An aspartate on an exposed strand gives this target site its most distinctive feature: a negative charge beside a largely greasy surface. The strand also offers its backbone to a partner, while phenylalanines, a tyrosine and leucines lie nearby. The target is a BLUF domain-containing protein from Rhodobacterales; BLUF domains are known as flavin-binding sensors of blue light. Every structure and every binding outcome described here was computed, not measured.

Target sequence: MDIYFALYRSKSRSHLNAWIVTKIIRTSMRNNKREGLTGFLHTDKDHFLQYLEGPHDPLMRRLSVIHKDPMHYNFMILADGTIDERLFPDWDMGQIRFLQPQYE

Starting minibinder sequence: MEREYRYRVRRVDGRRVLEIYDDDDRLVQVIRLYGSSEEAAYIAAQTILYGRARRLGEIDEVEPARRGDEPYIILRRRRRR

This is the structural model for those sequences.
Amino acid sequence: MDIYFALYRSKSRSHLNAWIVTKIIRTSMRNNKREGLTGFLHTDKDHFLQYLEGPHDPLMRRLSVIHKDPMHYNFMILADGTIDERLFPDWDMGQIRFLQPQYE
Amino acid sequence: MEREYRYRVRRVDGRRVLEIYDDDDRLVQVIRLYGSSEEAAYIAAQTILYGRARRLGEIDEVEPARRGDEPYIILRRRRRR
Repeated sequence: MDIYFALYRSKSRSHLNAWIVTKIIRTSMRNNKREGLTGFLHTDKDHFLQYLEGPHDPLMRRLSVIHKDPMHYNFMILADGTIDERLFPDWDMGQIRFLQPQYE
Repeated sequence: MEREYRYRVRRVDGRRVLEIYDDDDRLVQVIRLYGSSEEAAYIAAQTILYGRARRLGEIDEVEPARRGDEPYIILRRRRRR
């Protein structure tokens, strides 16, 4: 049983604040839940980092919609593949804390 | 409790892939990468390993590390309570 995932980054055309980010997250959850997709959305300043996982065809369609969305640019897929089990099944929308890479 | 995961980027059939190895040098994940950024490889490895650790309740902190030129990720159980 294969679960597909994609990890991607983009840059917002507008300045992001907490209110705007919350609104984007709610819309994303609604759309993705309807199609059986889970994941997370993380922002750092005006950059998006998002992870989506789920069935292959819904995932690919969702990525196409996101890629064409004029709210952001420099859309770049970083990685994709398959996993054995959902990693973020409950939509971890505000709890993702990555250590920032420190390339020293 | 700590666990170490080593990762490297290879070309397999003309595609860049990220290989993640566990403490026993067992290959536990292969991920397709886009572009050539070392940062992207690290972010991808961190995301997958963090998600797996959280799902199992074992570890919930992620730390990058290097041993020479070899990158790896250290997962630690967060001390709470």

The aspartate is the target's Asp80. In the starting model, the binder's third strand ran beside it: Arg32 paired with Asp80 through both backbone and side chain, and Gln29 reached the backbone of Thr82. The binder's first helix covered the greasy surface, with Thr47 against Phe40, Tyr51 and Phe98, and Ile48 against Phe5 and Leu87. Farther along that helix, Arg54 and Arg55 formed salt bridges with the target's Asp92 and Glu85. Each variant below was compared with the working design, meaning the best one found up to that point.

The first variant carried Q29Y, on the binder's third strand. The old Gln29 side chain hydrogen-bonded to the backbone of the target's Thr82. The variant ranked lower in predicted binding, and the working design stayed as it was. Tyr29 made no lasting contact with the target, so the likely cost was the lost hydrogen bond.

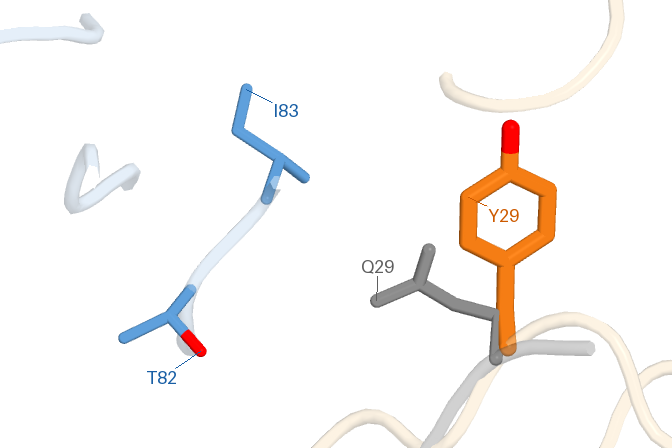
Q29Y near the target's Thr82 and Ile83, with the old side chain in gray, the new one in orange and the target residues in blue. Each close-up shows one of several predicted models, with close polar atoms joined by dashes; the text goes by what most predictions agree on, which may be fewer bonds.

Next came R32Y+I43V. Arg32 paired with Asp80 through its backbone and its charged side chain, while Ile43, on the helix, rested against the target's Leu49. Together the edits were computed to be strongly unfavorable, and neither was kept. Tyr32 held the backbone pairing but lost the salt bridge, and Val43 still touched Leu49. Losing a positive charge beside Asp80 may have contributed, though the pair of edits doesn't isolate it.

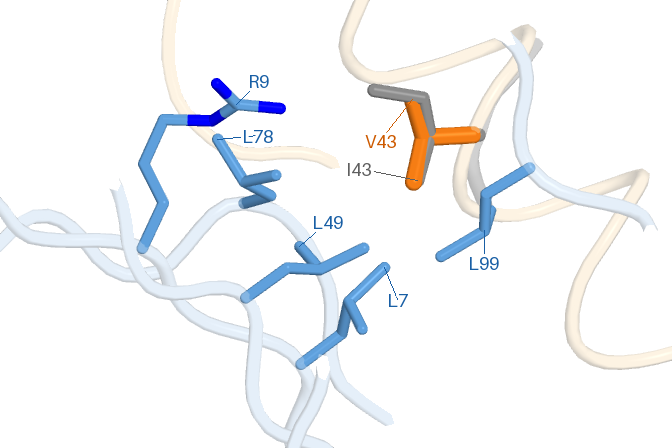
I43V near the target's Leu7, Arg9, Leu49, Leu78 and Leu99.

I43S+R55N altered two helix positions. Ile43 again began against Leu49; Arg55 had a salt bridge with Glu85, a hydrogen bond to the backbone of Arg86, and contact with Leu87 and Pro89. This variant ranked lower, so the working design was unchanged. Ser43 only grazed Leu7 and Leu49. Asn55 kept the bond to Arg86's backbone and touched Pro89, but had no charge to offer Glu85. That missing charge is a plausible cost, although the smaller, polar Ser43 could also have mattered.

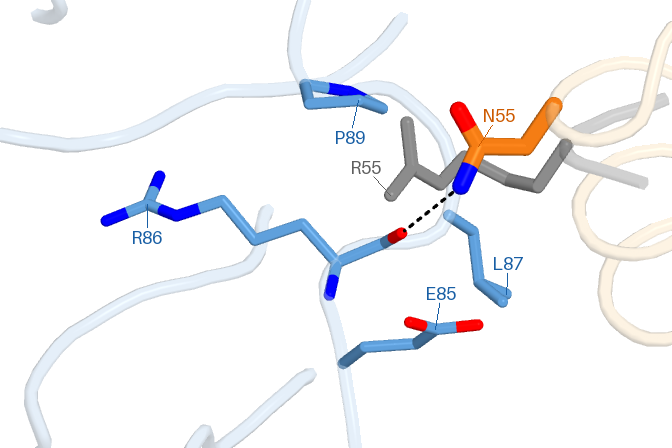
R55N near the target's Glu85, Arg86, Leu87 and Pro89.

I31K+Y34D changed the third strand and the loop just after it. Ile31 sat against the target's Phe5 and Ala79. Tyr34 lay along Ile77, Leu78, Ala79 and Asp80, paired with Leu78 through its backbone, and hydrogen-bonded to Asp80. The variant ranked far lower and was set aside. The model gave no dependable placement for the altered binder, so its new contacts can't be read. One likely problem was electrostatic, since Asp34 would bring a negative charge toward Asp80, but Lys31 on a greasy patch may have hurt too.

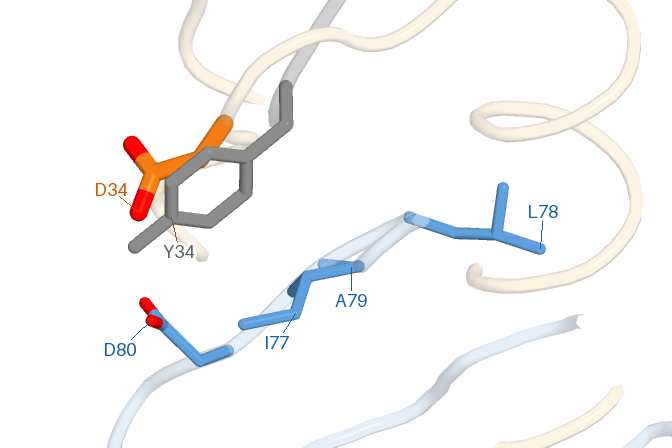
Y34D laid onto the earlier design's pose, near the target's Ile77, Leu78, Ala79 and Asp80.

Y42W exchanged one aromatic residue for another on the helix, where Tyr42 had rested against the target's Pro101. The prediction barely moved, and the edit was not carried forward. Trp42 lost the proline and only brushed Gln100. The contact with Pro101 probably added little to the computed binding.

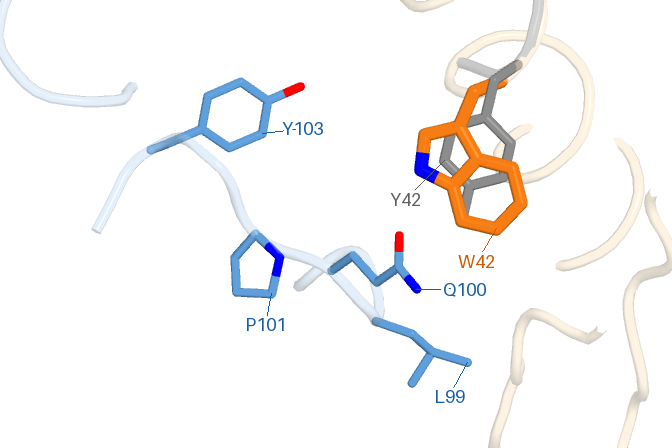
Y42W near the target's Leu99, Gln100, Pro101 and Tyr103.

T47E fell in the middle of the helix. Thr47 was a small side chain tucked against the target's Phe40, Tyr51 and Phe98. The change was computed to be very unfavorable, leaving the working design in place. No reliable arrangement of the complex emerged, so there were no new contacts to interpret. A larger, negatively charged side chain was probably a poor match for this aromatic pocket.

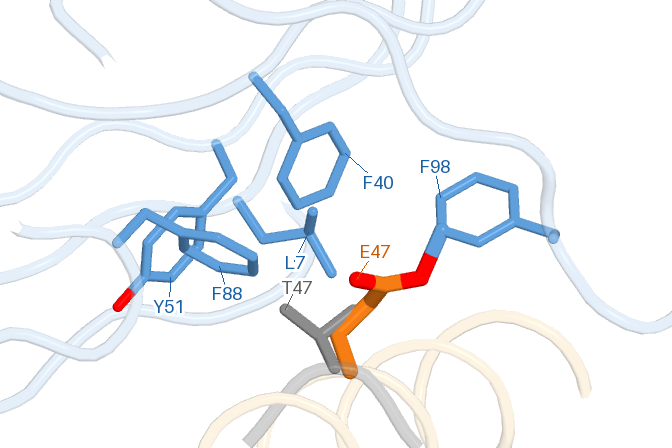
T47E near the target's Leu7, Phe40, Tyr51, Phe88 and Phe98.

R54D reversed a charge near the end of the same helix, where Arg54 had formed a salt bridge with the target's Asp92. The variant ranked lower and was not adopted. Asp54 found no stable partner on the target, and Arg32 lost its side-chain packing on Asp80. Placing a second negative charge near Asp92 is the likeliest explanation.

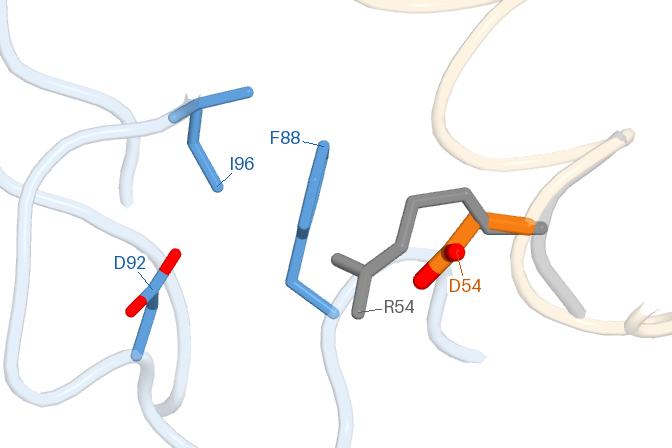
R54D near the target's Phe88, Asp92 and Ile96.

I48V trimmed a helix side chain that had touched both Phe5 and Leu87 on the target. Predicted binding stayed about level, so the original residue remained. Val48 kept Leu87 but lost Phe5. Elsewhere, Gln46 gained a hydrogen bond to the backbone of Phe98, Thr47 met Phe88, and Val62 met Phe98. Those gains may have offset the smaller side chain's lost contact.

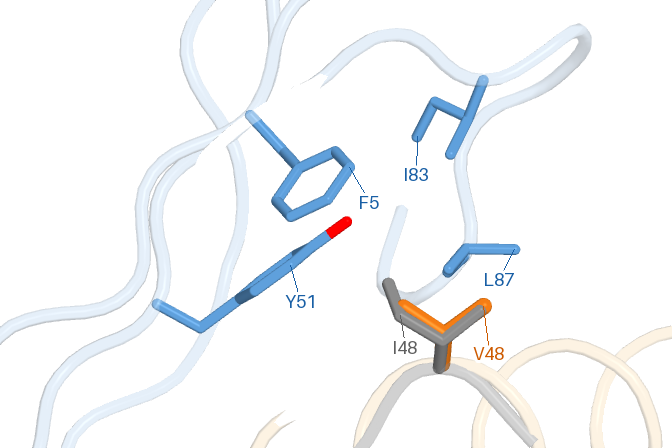
I48V near the target's Phe5, Tyr51, Ile83 and Leu87.

Y42H+I48L returned to two helix positions. Tyr42 began against Pro101, and Ile48 against Phe5 and Leu87. The combination ranked lower, and neither edit entered the working design. His42 had no persistent contact with the target, Leu48 kept Phe5 but not Leu87, and Arg32 no longer packed on Asp80. These changes don't clearly explain the drop, because the single edits Y42W and I48V had also lost contacts here without a penalty.

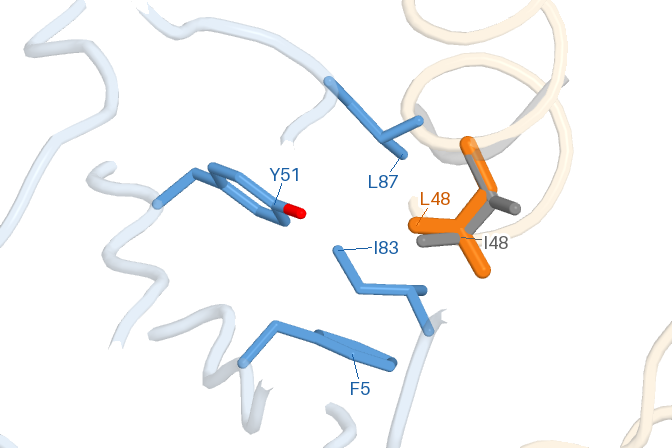
I48L near the target's Phe5, Tyr51, Ile83 and Leu87.

I31R+R55Q put a charge on the strand and removed one from the helix. Ile31 had faced Phe5 and Ala79; Arg55 had bridged to Glu85 while also touching Arg86's backbone, Leu87 and Pro89. The outcome was a far lower ranking, with both edits left out. Arg31 still met Phe5, and Gln55 kept its bond to the backbone of Arg86. The binder's Arg52 took over a salt bridge with Glu85 and packed on Leu87. Even so, Gln29 lost Thr82 and Arg32 lost its backbone pairing with Asp80. A charged residue in the greasy spot at 31 may have disturbed the strand, though the double edit leaves this uncertain.

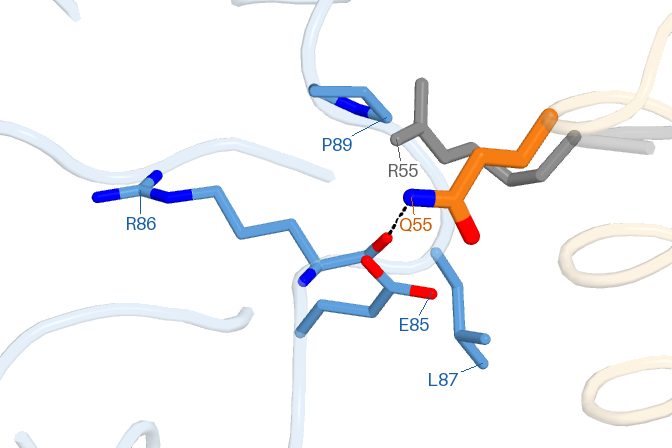
R55Q near the target's Glu85, Arg86, Leu87 and Pro89.

A40R+T47N changed two small residues on the helix. Ala40 had lain against the target's Leu78, and Thr47 against Phe40, Tyr51 and Phe98. The variant was computed to be highly unfavorable, and the working design stood. Its predicted placement was too uncertain to yield contacts. Size and charge at 40, or added polarity at 47, could have disrupted the fit; the variant can't say which.

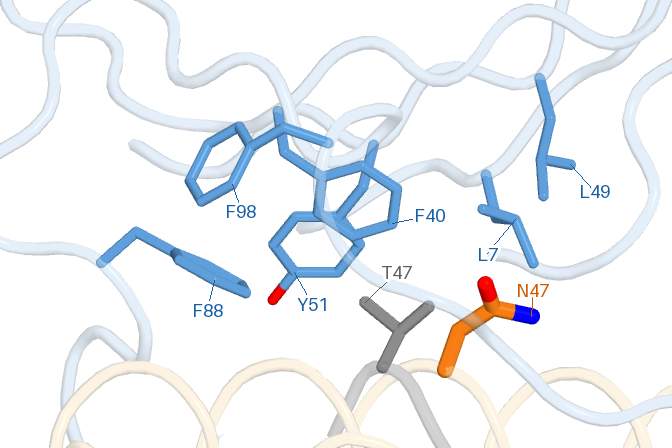
T47N near the target's Leu7, Phe40, Leu49, Tyr51, Phe88 and Phe98.

Y42E+G51R again touched the helix. Tyr42 had rested on Pro101, while Gly51, with no side chain to speak of, came only lightly against Leu87 and Phe88. This pair ranked far lower and was dropped. The model could not settle on a binding arrangement. Arginine's bulk where glycine had been is one possible cause, but the loss of the aromatic residue at 42 was tested at the same time.

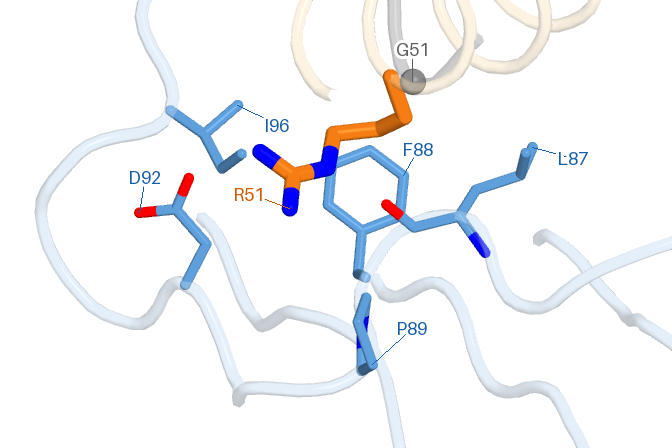
G51R laid onto the earlier design's pose, near the target's Leu87, Phe88, Pro89, Asp92 and Ile96.

I31M+D60A paired a strand edit at the interface with one on the fourth strand, away from it. Ile31 had packed against Phe5 and Ala79; Asp60 had no steady contact with the target. The variant ranked higher, and both edits became part of the working design. Met31 kept both neighbors, Thr47 gained Leu7, and Arg55 gained packing on Arg86. The cost was Arg32's side-chain contacts with Asp80, including the salt bridge, and Ala40's packing on Leu78. Methionine's greasy, flexible side chain plausibly suited the patch, but D60A may have helped in a way the contacts don't show.

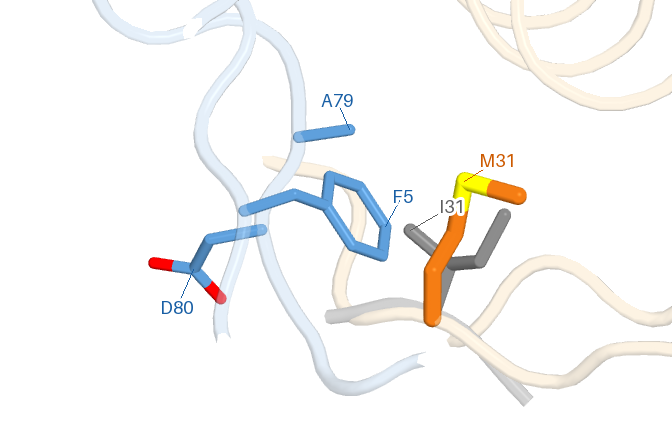
I31M near the target's Phe5, Ala79 and Asp80.

On this updated design, I43D replaced a greasy helix residue that lay against the target's Leu49. The computed result was essentially unchanged, and Ile43 was retained. Asp43 still touched Leu49 and formed a salt bridge with the target's Arg9. Meanwhile Arg54 gave up its salt bridge with Asp92 and packed on Trp91, and Ile48 lost Leu87. The new charge pair probably compensated for some of what was lost.

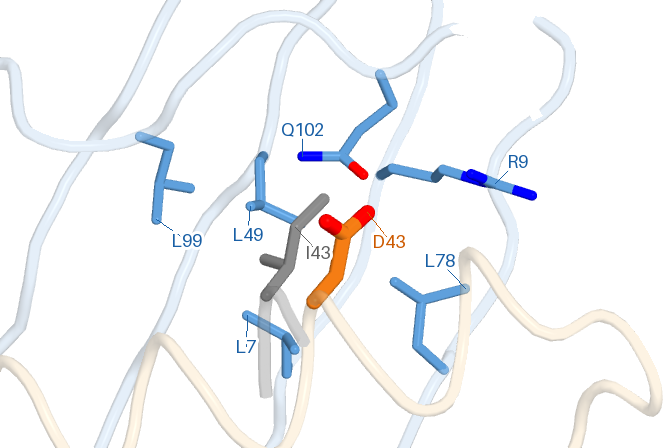
I43D near the target's Leu7, Arg9, Leu49, Leu78, Leu99 and Gln102.

L33R+A40L altered a strand residue and a helix residue close to the target's Leu78. Leu33 had lightly touched Leu78 and Ala79, and Ala40 had lightly touched Leu78. Together they ranked lower, so the working design held. Arg33 retained only a faint touch on Leu78, while Leu40 packed on Arg9 and Leu78. More contact at 40 evidently did not rescue the pair; a charge beside Leu78 may have been costly, but neither edit was tested alone.

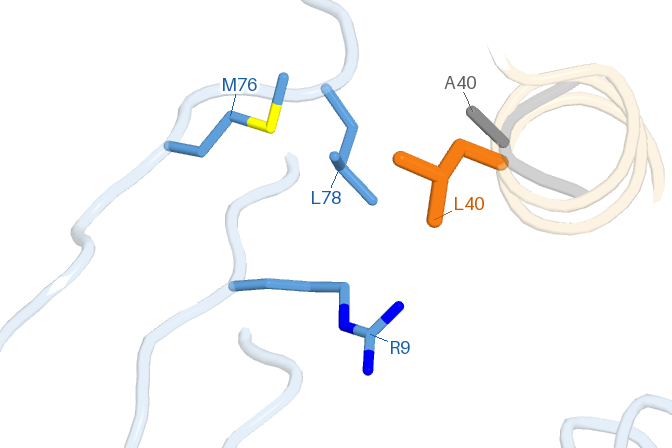
A40L near the target's Arg9, Met76 and Leu78.

Q29A revisited the strand residue whose side chain bonded to the backbone of Thr82. It was computed to be unfavorable, and Gln29 stayed. Ala29 just grazed Thr82 and Ile83. Val30 gained a backbone pairing with Thr82, and Arg32 regained its salt bridge with Asp80, yet the ranking still fell. As with Q29Y, losing the side-chain hydrogen bond is the simplest explanation.

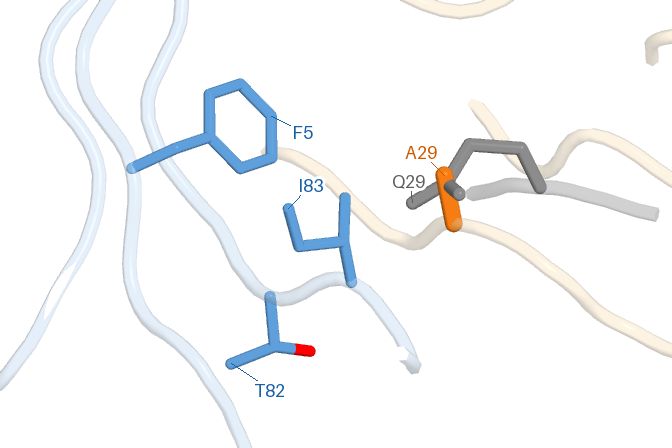
Q29A near the target's Phe5, Thr82 and Ile83.

P64V lay on the fourth strand, where Pro64 had no steady contact with the target. The ranking hardly shifted, and the proline was kept. Val64 made no lasting contact either, while Ile43 gained Leu78 and Arg55 lost Pro89. A small effect is in keeping with a position that does not directly engage the target.

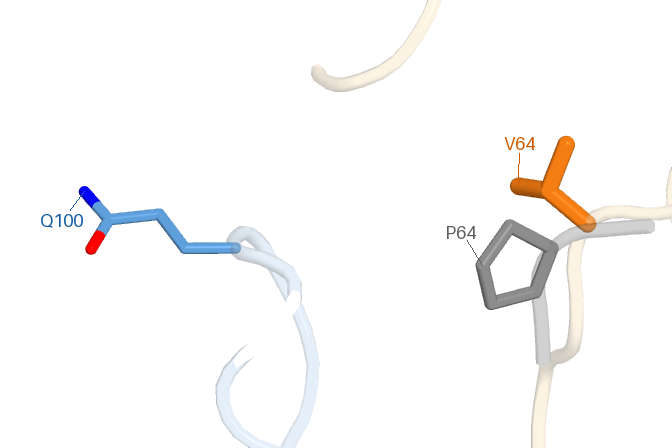
P64V near the target's Gln100.

Y50D replaced a large aromatic helix residue that had packed on Phe88 and Ile96. Perhaps surprisingly, predicted binding was about the same, and the edit was not carried forward. Asp50 made only glancing contact with those two residues, while Ile43 gained Phe98. Tyr50's contacts may therefore have carried little of the computed binding.

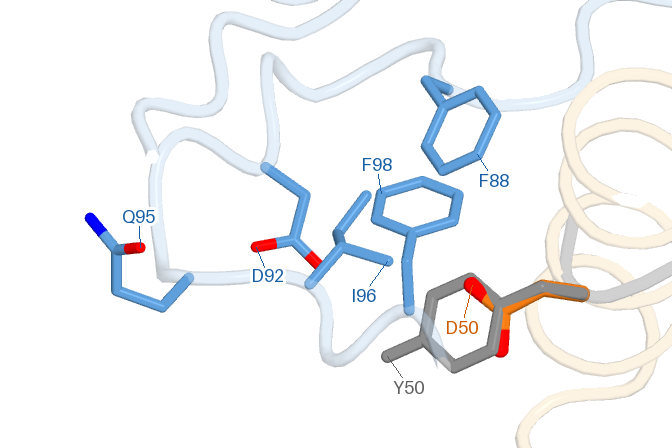
Y50D near the target's Phe88, Asp92, Gln95, Ile96 and Phe98.

R54N removed the charge from a residue that had packed on Phe88 and formed a salt bridge with Asp92. The variant ranked higher, and Asn54 joined the working design. Its side chain hydrogen-bonded to the backbone of Leu87 and still packed on Phe88. Arg55 gained packing on Glu85 but lost its contacts with Arg86, and Ile48 lost Leu87. A compact, neutral polar side chain probably suited this backbone-rich spot better than the longer arginine, despite the lost charge pair.

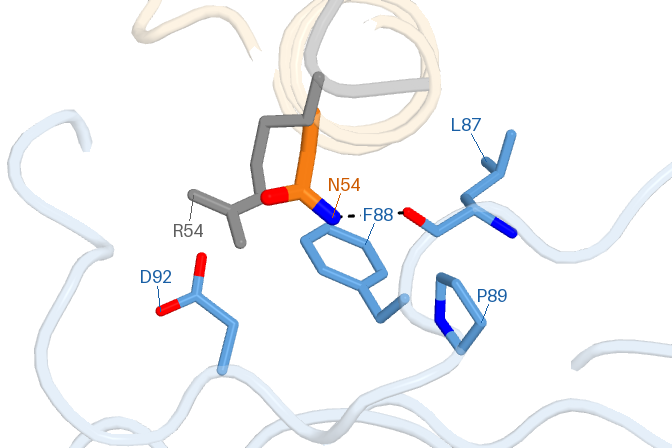
R54N near the target's Leu87, Phe88, Pro89 and Asp92.

That last variant was the overall best, combining I31M, D60A and R54N, and it ranked higher than the starting design in predicted binding.

Final minibinder sequence: MEREYRYRVRRVDGRRVLEIYDDDDRLVQVMRLYGSSEEAAYIAAQTILYGRANRLGEIAEVEPARRGDEPYIILRRRRRR

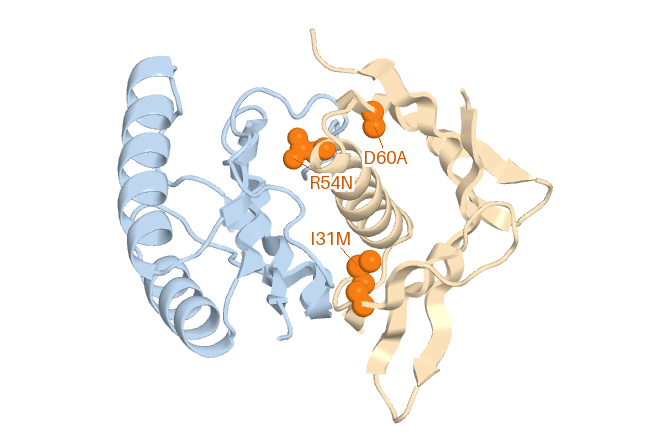
The whole final complex, with the target in pale blue, the binder in pale orange, and the side chains that differ from the start shown as orange spheres.

What does this target want from a binder? The predictions favor a strand that pairs with the edge around Leu78 to Thr82. At 29, they favor a side chain able to hydrogen-bond to Thr82's backbone: both tyrosine and alanine ranked lower than glutamine. At 31, they favor a greasy residue against Phe5 and Ala79. Methionine appeared in a better design and lysine and arginine in far worse ones, though always alongside another edit. Tyr34 spans much of this strand in the final model, and a negative charge there looks risky beside Asp80.

Arg32 needs a more careful reading. Its backbone pairing with Asp80 persists in the final design, but its salt bridge does not, so that charge pair does not appear essential.

On the helix, the predictions favor a small residue such as threonine at 47, against Leu7, Phe40 and Tyr51; glutamate was strongly disfavored, and asparagine fared badly in a pair. At 54, neutral asparagine was preferred over arginine, and aspartate ranked below arginine, which argues against negative charge near Asp92. Arg55 remains a sensible partner for Glu85, although its replacements were never tested alone.

Other positions appear more forgiving. Tryptophan at 42, aspartate at 43, valine at 48 and aspartate at 50 each left the prediction about level. That tolerance covers only those single edits: several other changes at 42, 43 and 48 fell in combinations that ranked lower. The safest course, on these predictions, is to preserve the strand pairing and the snug fit at 47, keep 31 greasy, and avoid adding negative charge beside Asp80 or Asp92.